Redesigning a nanobody against a Halomonadaceae cyclodeaminase/cyclohydrolase

The surface this nanobody covered was mostly helical, with greasy side chains set among polar ones and loops at its edges. It belongs to our target, a cyclodeaminase/cyclohydrolase family protein from Halomonadaceae. Every structure and binding effect here was inferred by computation, not observed.

The target sequence: MNPVKSVWDMSLETFREVTRTRGTPGCGAVAAVTADLGLALVLKGLGLSQAKAEKKGDETAPHQALIERGEALLEALVEHAQEDVEAFEAYMAASKQVEEDTNRDLQAAVSRINRVPLAIAEVCNDALALSIKALPLTVDYLQSDIRAGGRLLHGGLSAVLLSVDANLSSIEDREEQTRLAKSRRGFQQEADRQLANLEARE

The starting nanobody: QVQLVETGGGLVQPGGSLKLSCAASGSVSSFNILGWYRQAPGKQRELVATMFSNGYATSEDSVKGRFTISRDNAKNTVYLQMNSLKPEDTAVYYCNARRLGGGVEDYWGQGTQVTVSS

Predicted structure:
């Protein structure tokens, strides 16, 4: 069994340096890591608020339900950050081969590159929806963590959708290109609506 | 149909430099992979340098530190800066571009001769 070599095994200093100097981690992986840390802030606010409610003898089932969902979303973003790196590594490896039978590997790698950013955007929108539900369950002095987390989730989604935009130019099928552009706008519009909702709750 | 035309080859002394240009008749930014290859007499064509869709560039070990691929999207041109040239760099150099639309579109130039000799 190979040791797990994950973007998450890097120090923050190393992650910053390889992001700056190498072909991957790129926009998708950085967006997923940013979003994951944003969601961690949301879960911090929920978790501390749950603990305070328990000490008061108050109901905590709503906190627990959101925390369990949020932990699943954290893990999805962990996996997507790694998938983004692996997809680009596969693309680089396949790009260096000229043999006719490597075209299938190259096509598969490009397909992975295009698919992962949309998966990240979907998780970000799910996490934004969770953040809205978390806010009324969060003690007042921790609500800034929920709001900050929401901004990071929205920022991660907005950043990763730029990777989708960059990839659209390589899609020859005009109907597929139009469909992806519509889907990408839909993700952004939903994120904008949810962030506005989160910011309006005072 | 995209056409690629290489220029800038020639005779140069060891230690010298050359910059190859590859003019494309279509948009360079539309390609997923840009590359330079070379073929010496009696040898197989070999990869020299690659540029990926995000602009990240690599050079193969045989030329690492000496050759650099770059592009100018406004001019639809791909470049190969070749420094510290050695006699073993003598070859015909080919520009390559690949687009992954509905299938793999693979375009090659006609090549330009680089000769490194004292």

Numbering runs sequentially along each chain, without an antibody scheme. At the start, the binder's I33 and F52, from its CDR1 and CDR2 loops, lay against the target helix bearing Y91 and S95. CDR3 reached target L106 and V110. The framework joined in too, with binder Y37 and W108 against target V98, and a salt bridge from binder E60 to target K96. In each round, a script made a few swaps in the running best.

Round 1. We began with I33L and Y56G. Binder I33 had rested on target Y91, S95 and L106, and binder Y56 on target R22, G23 and M92. Predicted binding was about the same, so the starting design stayed. The pose, however, was different: L33 now met target D192, and G56 had no lasting contact. Losing the ring may have freed the nanobody to settle elsewhere, so the tie said little about the original site.

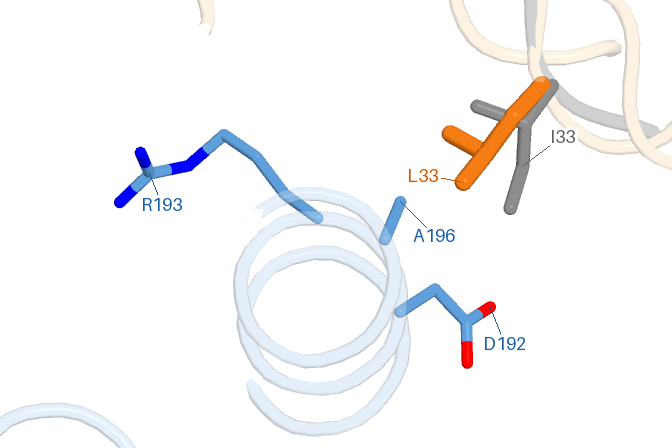
I33L near target D192, R193 and A196, with the old binder laid onto the new pose (old side chain gray, new orange, target residues blue). In every panel, a dashed line is a polar contact in that particular model; the text goes by what most predictions agree on, which may be fewer bonds.

Round 2. Y56F took the hydroxyl off the ring beside target R22, G23 and M92. With it came G102D, at a CDR3 glycine that grazed target Q107 and E172. The pair was predicted to bind far worse, and no reliable pose emerged. An aspartate near that glutamate could have been repelled, although neither swap was tested alone.

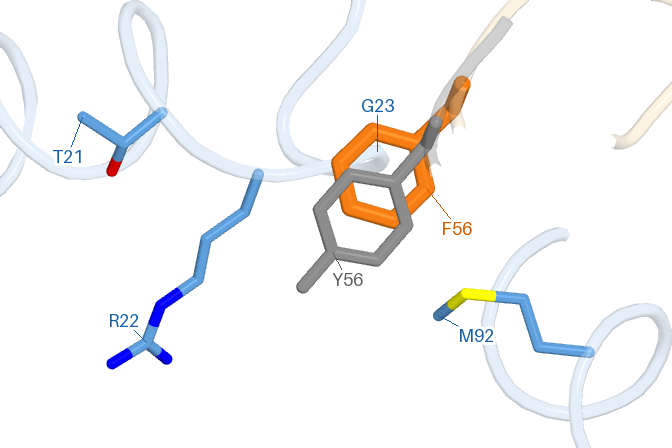
Y56F beside target T21, R22, G23 and M92.

Round 3. Next came N54G and T58S in CDR2, and G103P in CDR3. Binder N54 had hydrogen-bonded to the backbone of target G23 and leaned on target F88; binder T58 and G103 only brushed target K96 and Q107, respectively. The modelled interface deteriorated sharply, leaving the nanobody's position uncertain. Glycine cannot supply a side-chain hydrogen bond, and proline restricts a loop, so either could have contributed.

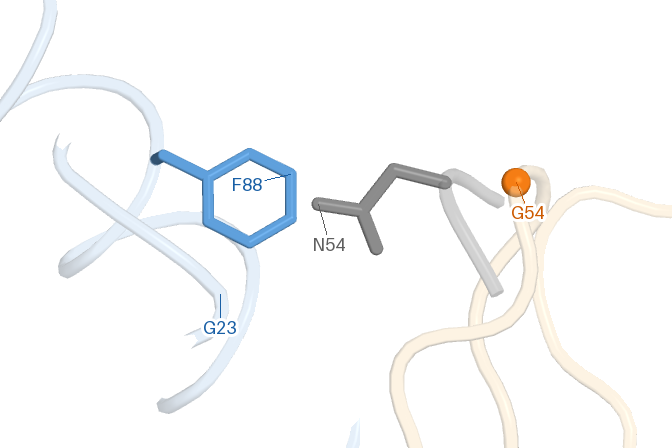
N54G near target G23 and F88, with the variant laid onto the earlier pose.

Round 4. F52L, L100M and G102L were tried together. Binder F52 had covered target Y91, M92 and S95, binder L100 had met target L106 and V110, and binder G102 lay at the fringe. Predicted binding was much weaker, with no trustworthy pose. Leucine lacks phenylalanine's broad, flat face, which may have mattered on this helix, but the CDR3 swaps were suspects too.

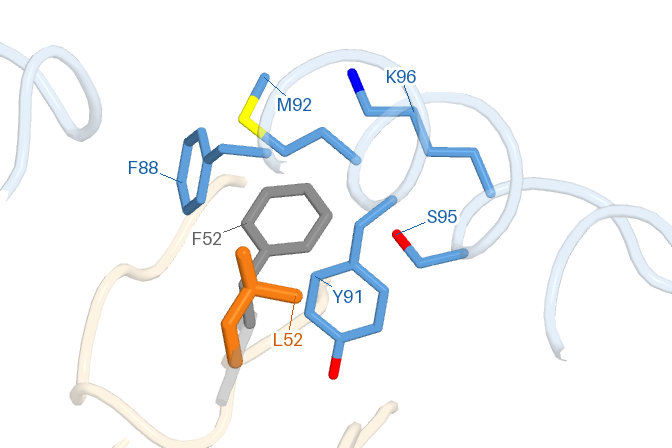
F52L among target F88, Y91, M92, S95 and K96.

Round 5. N32K changed a CDR1 residue whose backbone hydrogen-bonded to target Y91, and V104H changed a CDR3 residue resting on target N103. This variant was predicted to bind much worse and found no convincing placement. Both side chains grew, and a greasy one became polar, but the contacts did not reveal which change mattered.

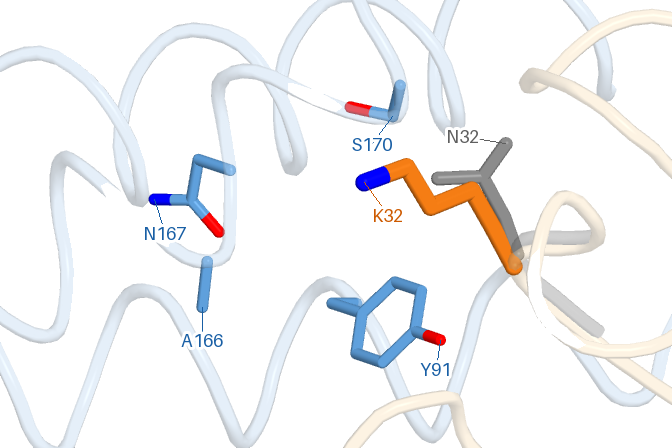
N32K near target Y91, A166, N167 and S170, with the variant laid onto the earlier pose.

Round 6. N54R replaced the asparagine touching target G23 and F88, while V104I lengthened the valine against target N103. Predicted binding fell steeply, and the pose was unresolved. Both replacements of binder N54 had now fared badly, suggesting that its compact amide suited the starting pose, though each had come with other swaps.

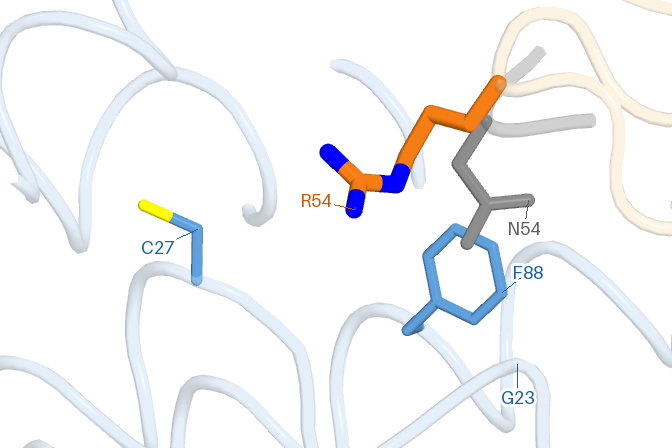
N54R near target G23, C27 and F88, with the variant laid onto the earlier pose.

Round 7. R99Q and E105V removed two charges from CDR3. Binder R99 had no regular partner on the target, while binder E105 sat near the like charge of target E172. The modelled interface improved, and this became the running best. Neither new residue made a steady contact, but binder R98 gained contact with target V98 and a hydrogen bond to target N103, and binder V104 reached target L106. The backbones of binder N32 and S53 lost their hydrogen bonds to target Y91. Relief of the repulsion between glutamates was a plausible cause, though R99Q may have shared the credit.

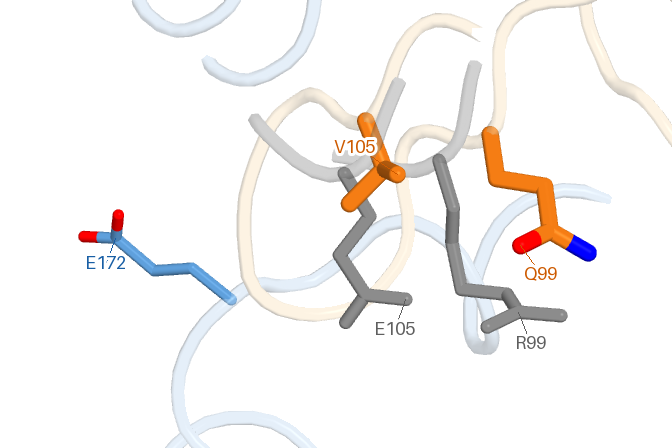
R99Q and E105V, shown with target E172.

Round 8. On that new background came G103E and V104F. Binder G103 had skimmed target Q107, and binder V104 had nestled against target N103, L106 and Q107. Predicted binding was weaker. Binder F104 kept only target N103 and L106, binder E103 grazed target E172, and binder R98 lost its hydrogen bond to target N103. Putting an acid back near the target's glutamate may have hurt, as may the rigid ring.

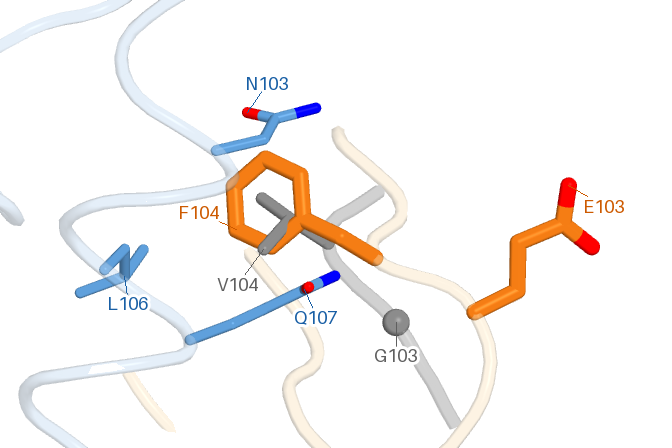
V104F and G103E, shown with target N103, L106 and Q107.

Round 9. F52Y added a hydroxyl to the ring lying on target Y91, M92 and S95, and Q99I replaced a residue with no steady target contact. The result was predicted to bind far worse, without a dependable pose. Burying a hydroxyl with no partner is costly, which offered one explanation, though isoleucine might also have disturbed CDR3.

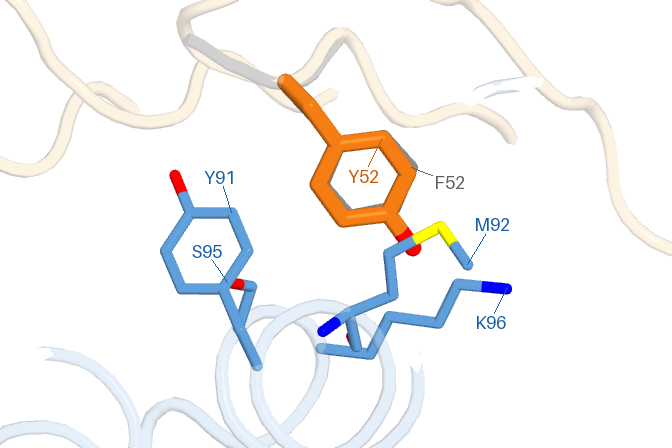
F52Y near target Y91, M92, S95 and K96, with the variant laid onto the earlier pose.

Round 10. The swaps were Y56F, T58Y and L100F. Binder Y56 still lay on target R22, G23 and M92, binder T58 just reached target K96, and binder L100 touched target L106. The modelled interface deteriorated badly, and no clear pose remained. Two added rings may have been hard to accommodate in this setting, but there were no contacts to confirm it.

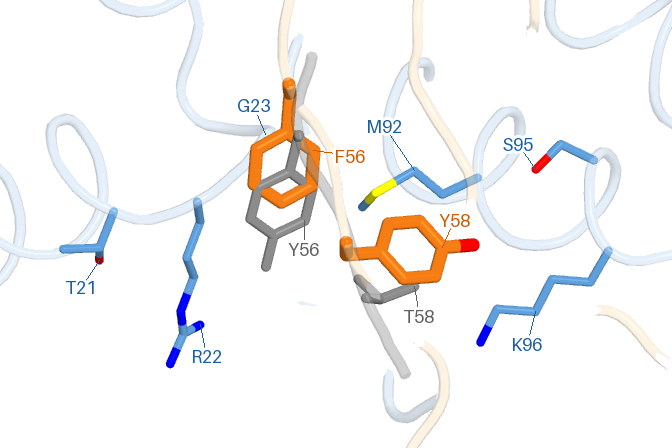
Y56F and T58Y, shown with target T21, R22, G23, M92, S95 and K96.

Round 11. I33Y enlarged the residue against target Y91, S95 and L106, while S53A removed a hydroxyl that hydrogen-bonded to target Y91. Predicted binding was far weaker, and the nanobody could not be placed reliably. Both swaps bore on the same target tyrosine, so crowding, the missing bond, or both could have been responsible.

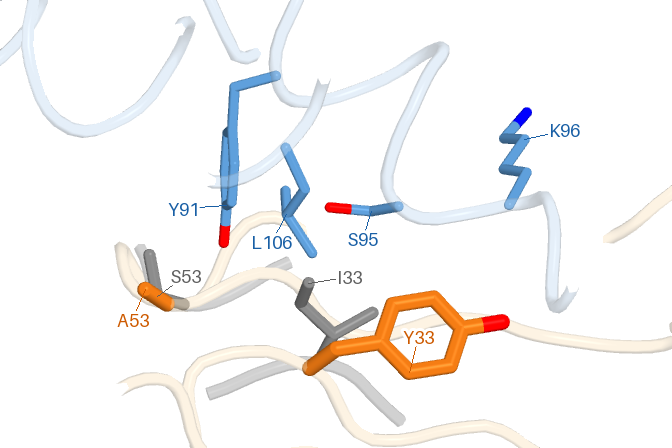
I33Y and S53A, shown with target Y91, S95, K96 and L106.

Round 12. Y56F and T58Y returned, at the positions by target R22, G23, M92 and K96. Their companion was now V104L, at the valine against target N103, L106 and Q107. This combination was predicted to bind better and became the running best. The pose shifted: binder F56 kept target R22 and G23, Y58 took over target M92, and L104 lay along target L106, Q107 and V110. Binder N32 gained hydrogen bonds to target N167 and S170, and binder Y37 to the backbone of target S95. Meanwhile, binder I33 and F52 left target S95, and I33 also left target L106. Since round 10 shared both CDR2 swaps, the difference lay in adding V104L, omitting L100F, or both. Leucine's reach probably suited that greasy stretch of helix.

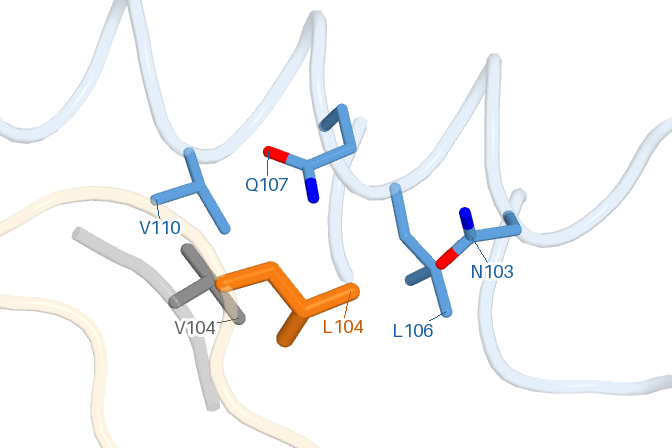
V104L near target N103, L106, Q107 and V110, with the old binder laid onto the new pose.

Round 13. I33M and F52Y followed. Binder I33 now touched only target Y91, and binder F52 sat on target F88, Y91 and M92. The modelled interface deteriorated greatly, with no credible pose. Tyrosine at binder position 52 had accompanied a large loss twice, consistent with a hydroxyl being unwelcome there, although the flexible methionine could have contributed.

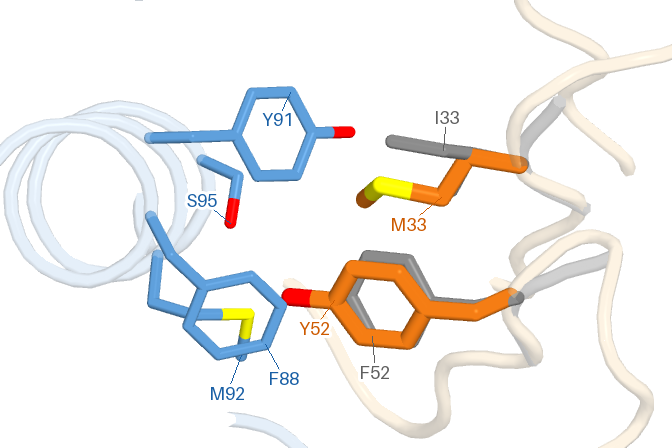
F52Y and I33M near target F88, Y91, M92 and S95, with the variant laid onto the earlier pose.

Round 14. V28I in CDR1 and S53I in CDR2 changed residues that had no lasting target contact. L100F changed one that touched target V110 and hydrogen-bonded through its backbone to target N114. Predicted binding was stronger, and all three swaps entered the running best. Both isoleucines stayed clear of the target, while binder F100 kept the backbone bond and spanned target Y91, V110 and I113. Binder L47 gained target S95, F56 gained target T21, and Y58 hydrogen-bonded to the backbone of target G23. Binder N32 lost its bond to target S170, and binder F52 left target Y91. The new ring seemed the likeliest contributor, though it was not isolated. Its different fate in round 10 suggested that it needed the shifted pose or different neighbours.

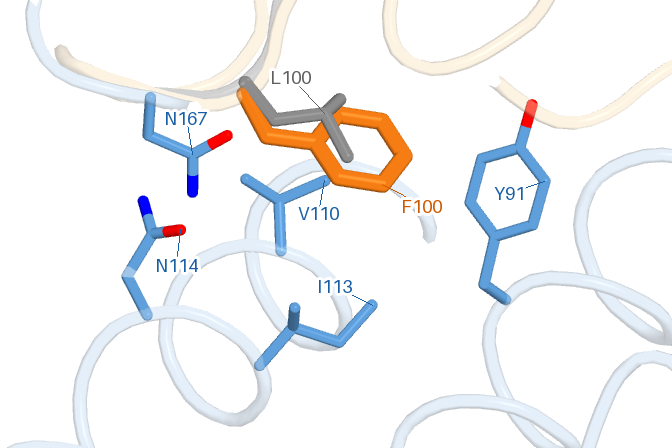
L100F among target Y91, V110, I113, N114 and N167.

Round 15. F56Y, Y58W and G101M came next. Binder F56 had rested on target T21, R22 and G23; binder Y58 touched target M92 and hydrogen-bonded to G23; and the backbone of binder G101 bonded to target S170. The variant was predicted to bind much worse and had no settled pose. Tryptophan may have been unable to reproduce the tyrosine's bond, or methionine may have crowded the glycine's close approach.

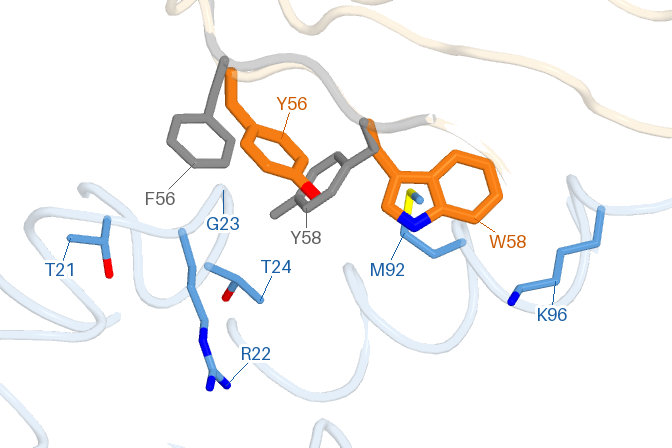
F56Y and Y58W near target T21, R22, G23 and M92, with the variant laid onto the earlier pose.

Round 16. T50Y, F52Y and F56Y put three tyrosines into CDR2. Binder T50 had brushed target M92, binder F52 lay on target F88 and M92, and binder F56 met the target's T21 to G23. Predicted binding dropped heavily, leaving the pose in doubt. Extra bulk and hydroxyls around the target's methionine may have spoiled the fit.

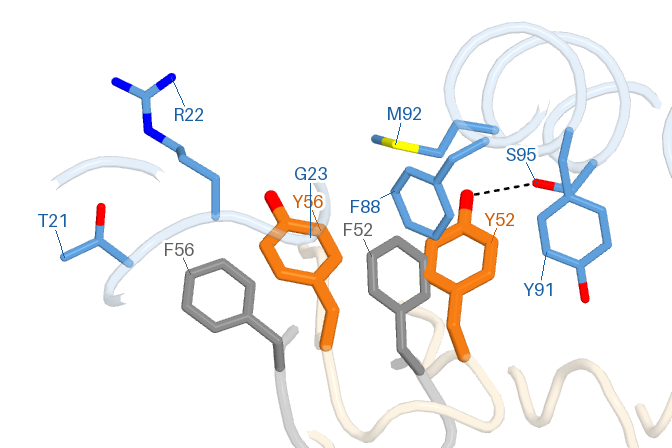
F52Y and F56Y, shown with target T21, R22, G23, F88, Y91 and M92.

Round 17. F52L, F100M and Y107M each replaced an aromatic residue. Binder F52 had covered target F88 and M92, binder F100 had spanned target Y91, V110 and I113, and binder Y107 grazed target E172. The modelled interface deteriorated severely, and no firm placement was found. As in round 4, leucine at binder position 52 came with methionine at 100, and they probably covered these greasy patches less well.

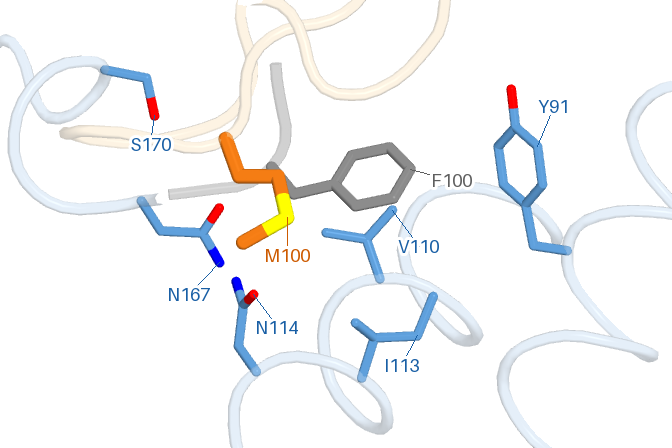
F100M near target Y91, V110, I113 and N114, with the variant laid onto the earlier pose.

Round 18. R98N, G102S and Y107S all fell in CDR3. Binder R98 now lay against target Y91 and hydrogen-bonded to it; binder G102 skimmed target I171 and E176, and binder Y107 target E172. Predicted binding was much weaker, again without a reliable pose. Asparagine was probably too short to stand in for arginine, and the loop may also have needed its glycine.

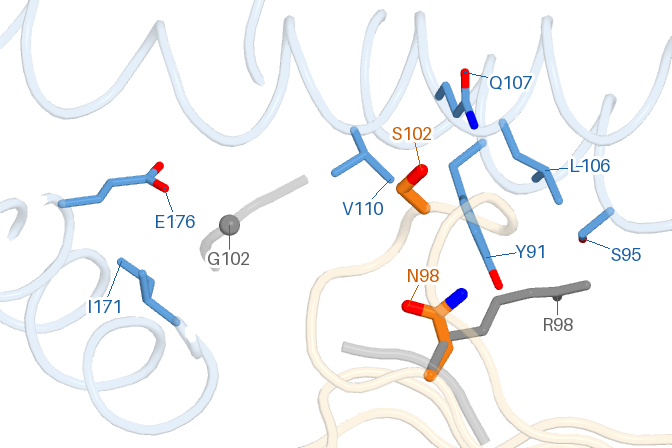
G102S and R98N near target Y91, I171 and E176, with the variant laid onto the earlier pose.

The best design overall came from round 14 and carried V28I, S53I, Y56F, T58Y, R99Q, L100F, V104L and E105V. It was predicted to bind far better than the start, although confidence in its modelled interface was only moderate.

Its sequence: QVQLVETGGGLVQPGGSLKLSCAASGSISSFNILGWYRQAPGKQRELVATMFINGFAYSEDSVKGRFTISRDNAKNTVYLQMNSLKPEDTAVYYCNARQFGGGLVDYWGQGTQVTVSS

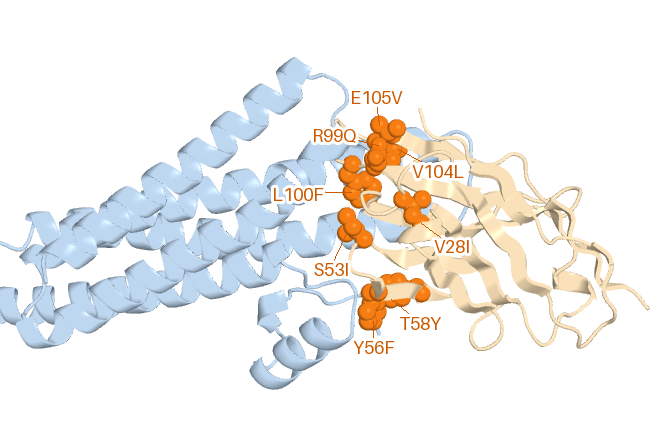
The whole final complex, with the target pale blue, the binder pale orange and the side chains that differ from the start as orange spheres.

So what did this target want? The predictions favored hydrophobic cover for its helices: binder F52 on target F88 and M92, binder I33 on target Y91, binder F100 across target Y91, V110 and I113, and binder L104 along target L106, Q107 and V110. They favored aromatic rings at binder 56 and 58 against the target loop around G23, with tyrosine at 58 supplying a hydrogen bond.

Polar contacts completed the modelled site: binder R98 to target Y91, binder N32 to target N167, and the backbones of binder F100 and G101 to target N114 and S170. The framework held target S95 to E99 through binder Y37, Q44, R45, L47 and W108, along with the salt bridge from binder E60 to target K96.

The predictions argued against acidic side chains near target E172, leucine or tyrosine at binder 52, and replacing the glycines at binder 101 to 103. Because swaps always came in groups, these remained patterns rather than isolated effects. Above all, the predictions favored combinations that fitted together: Y56F, T58Y and L100F fared badly as a trio, yet all three belonged to the best design.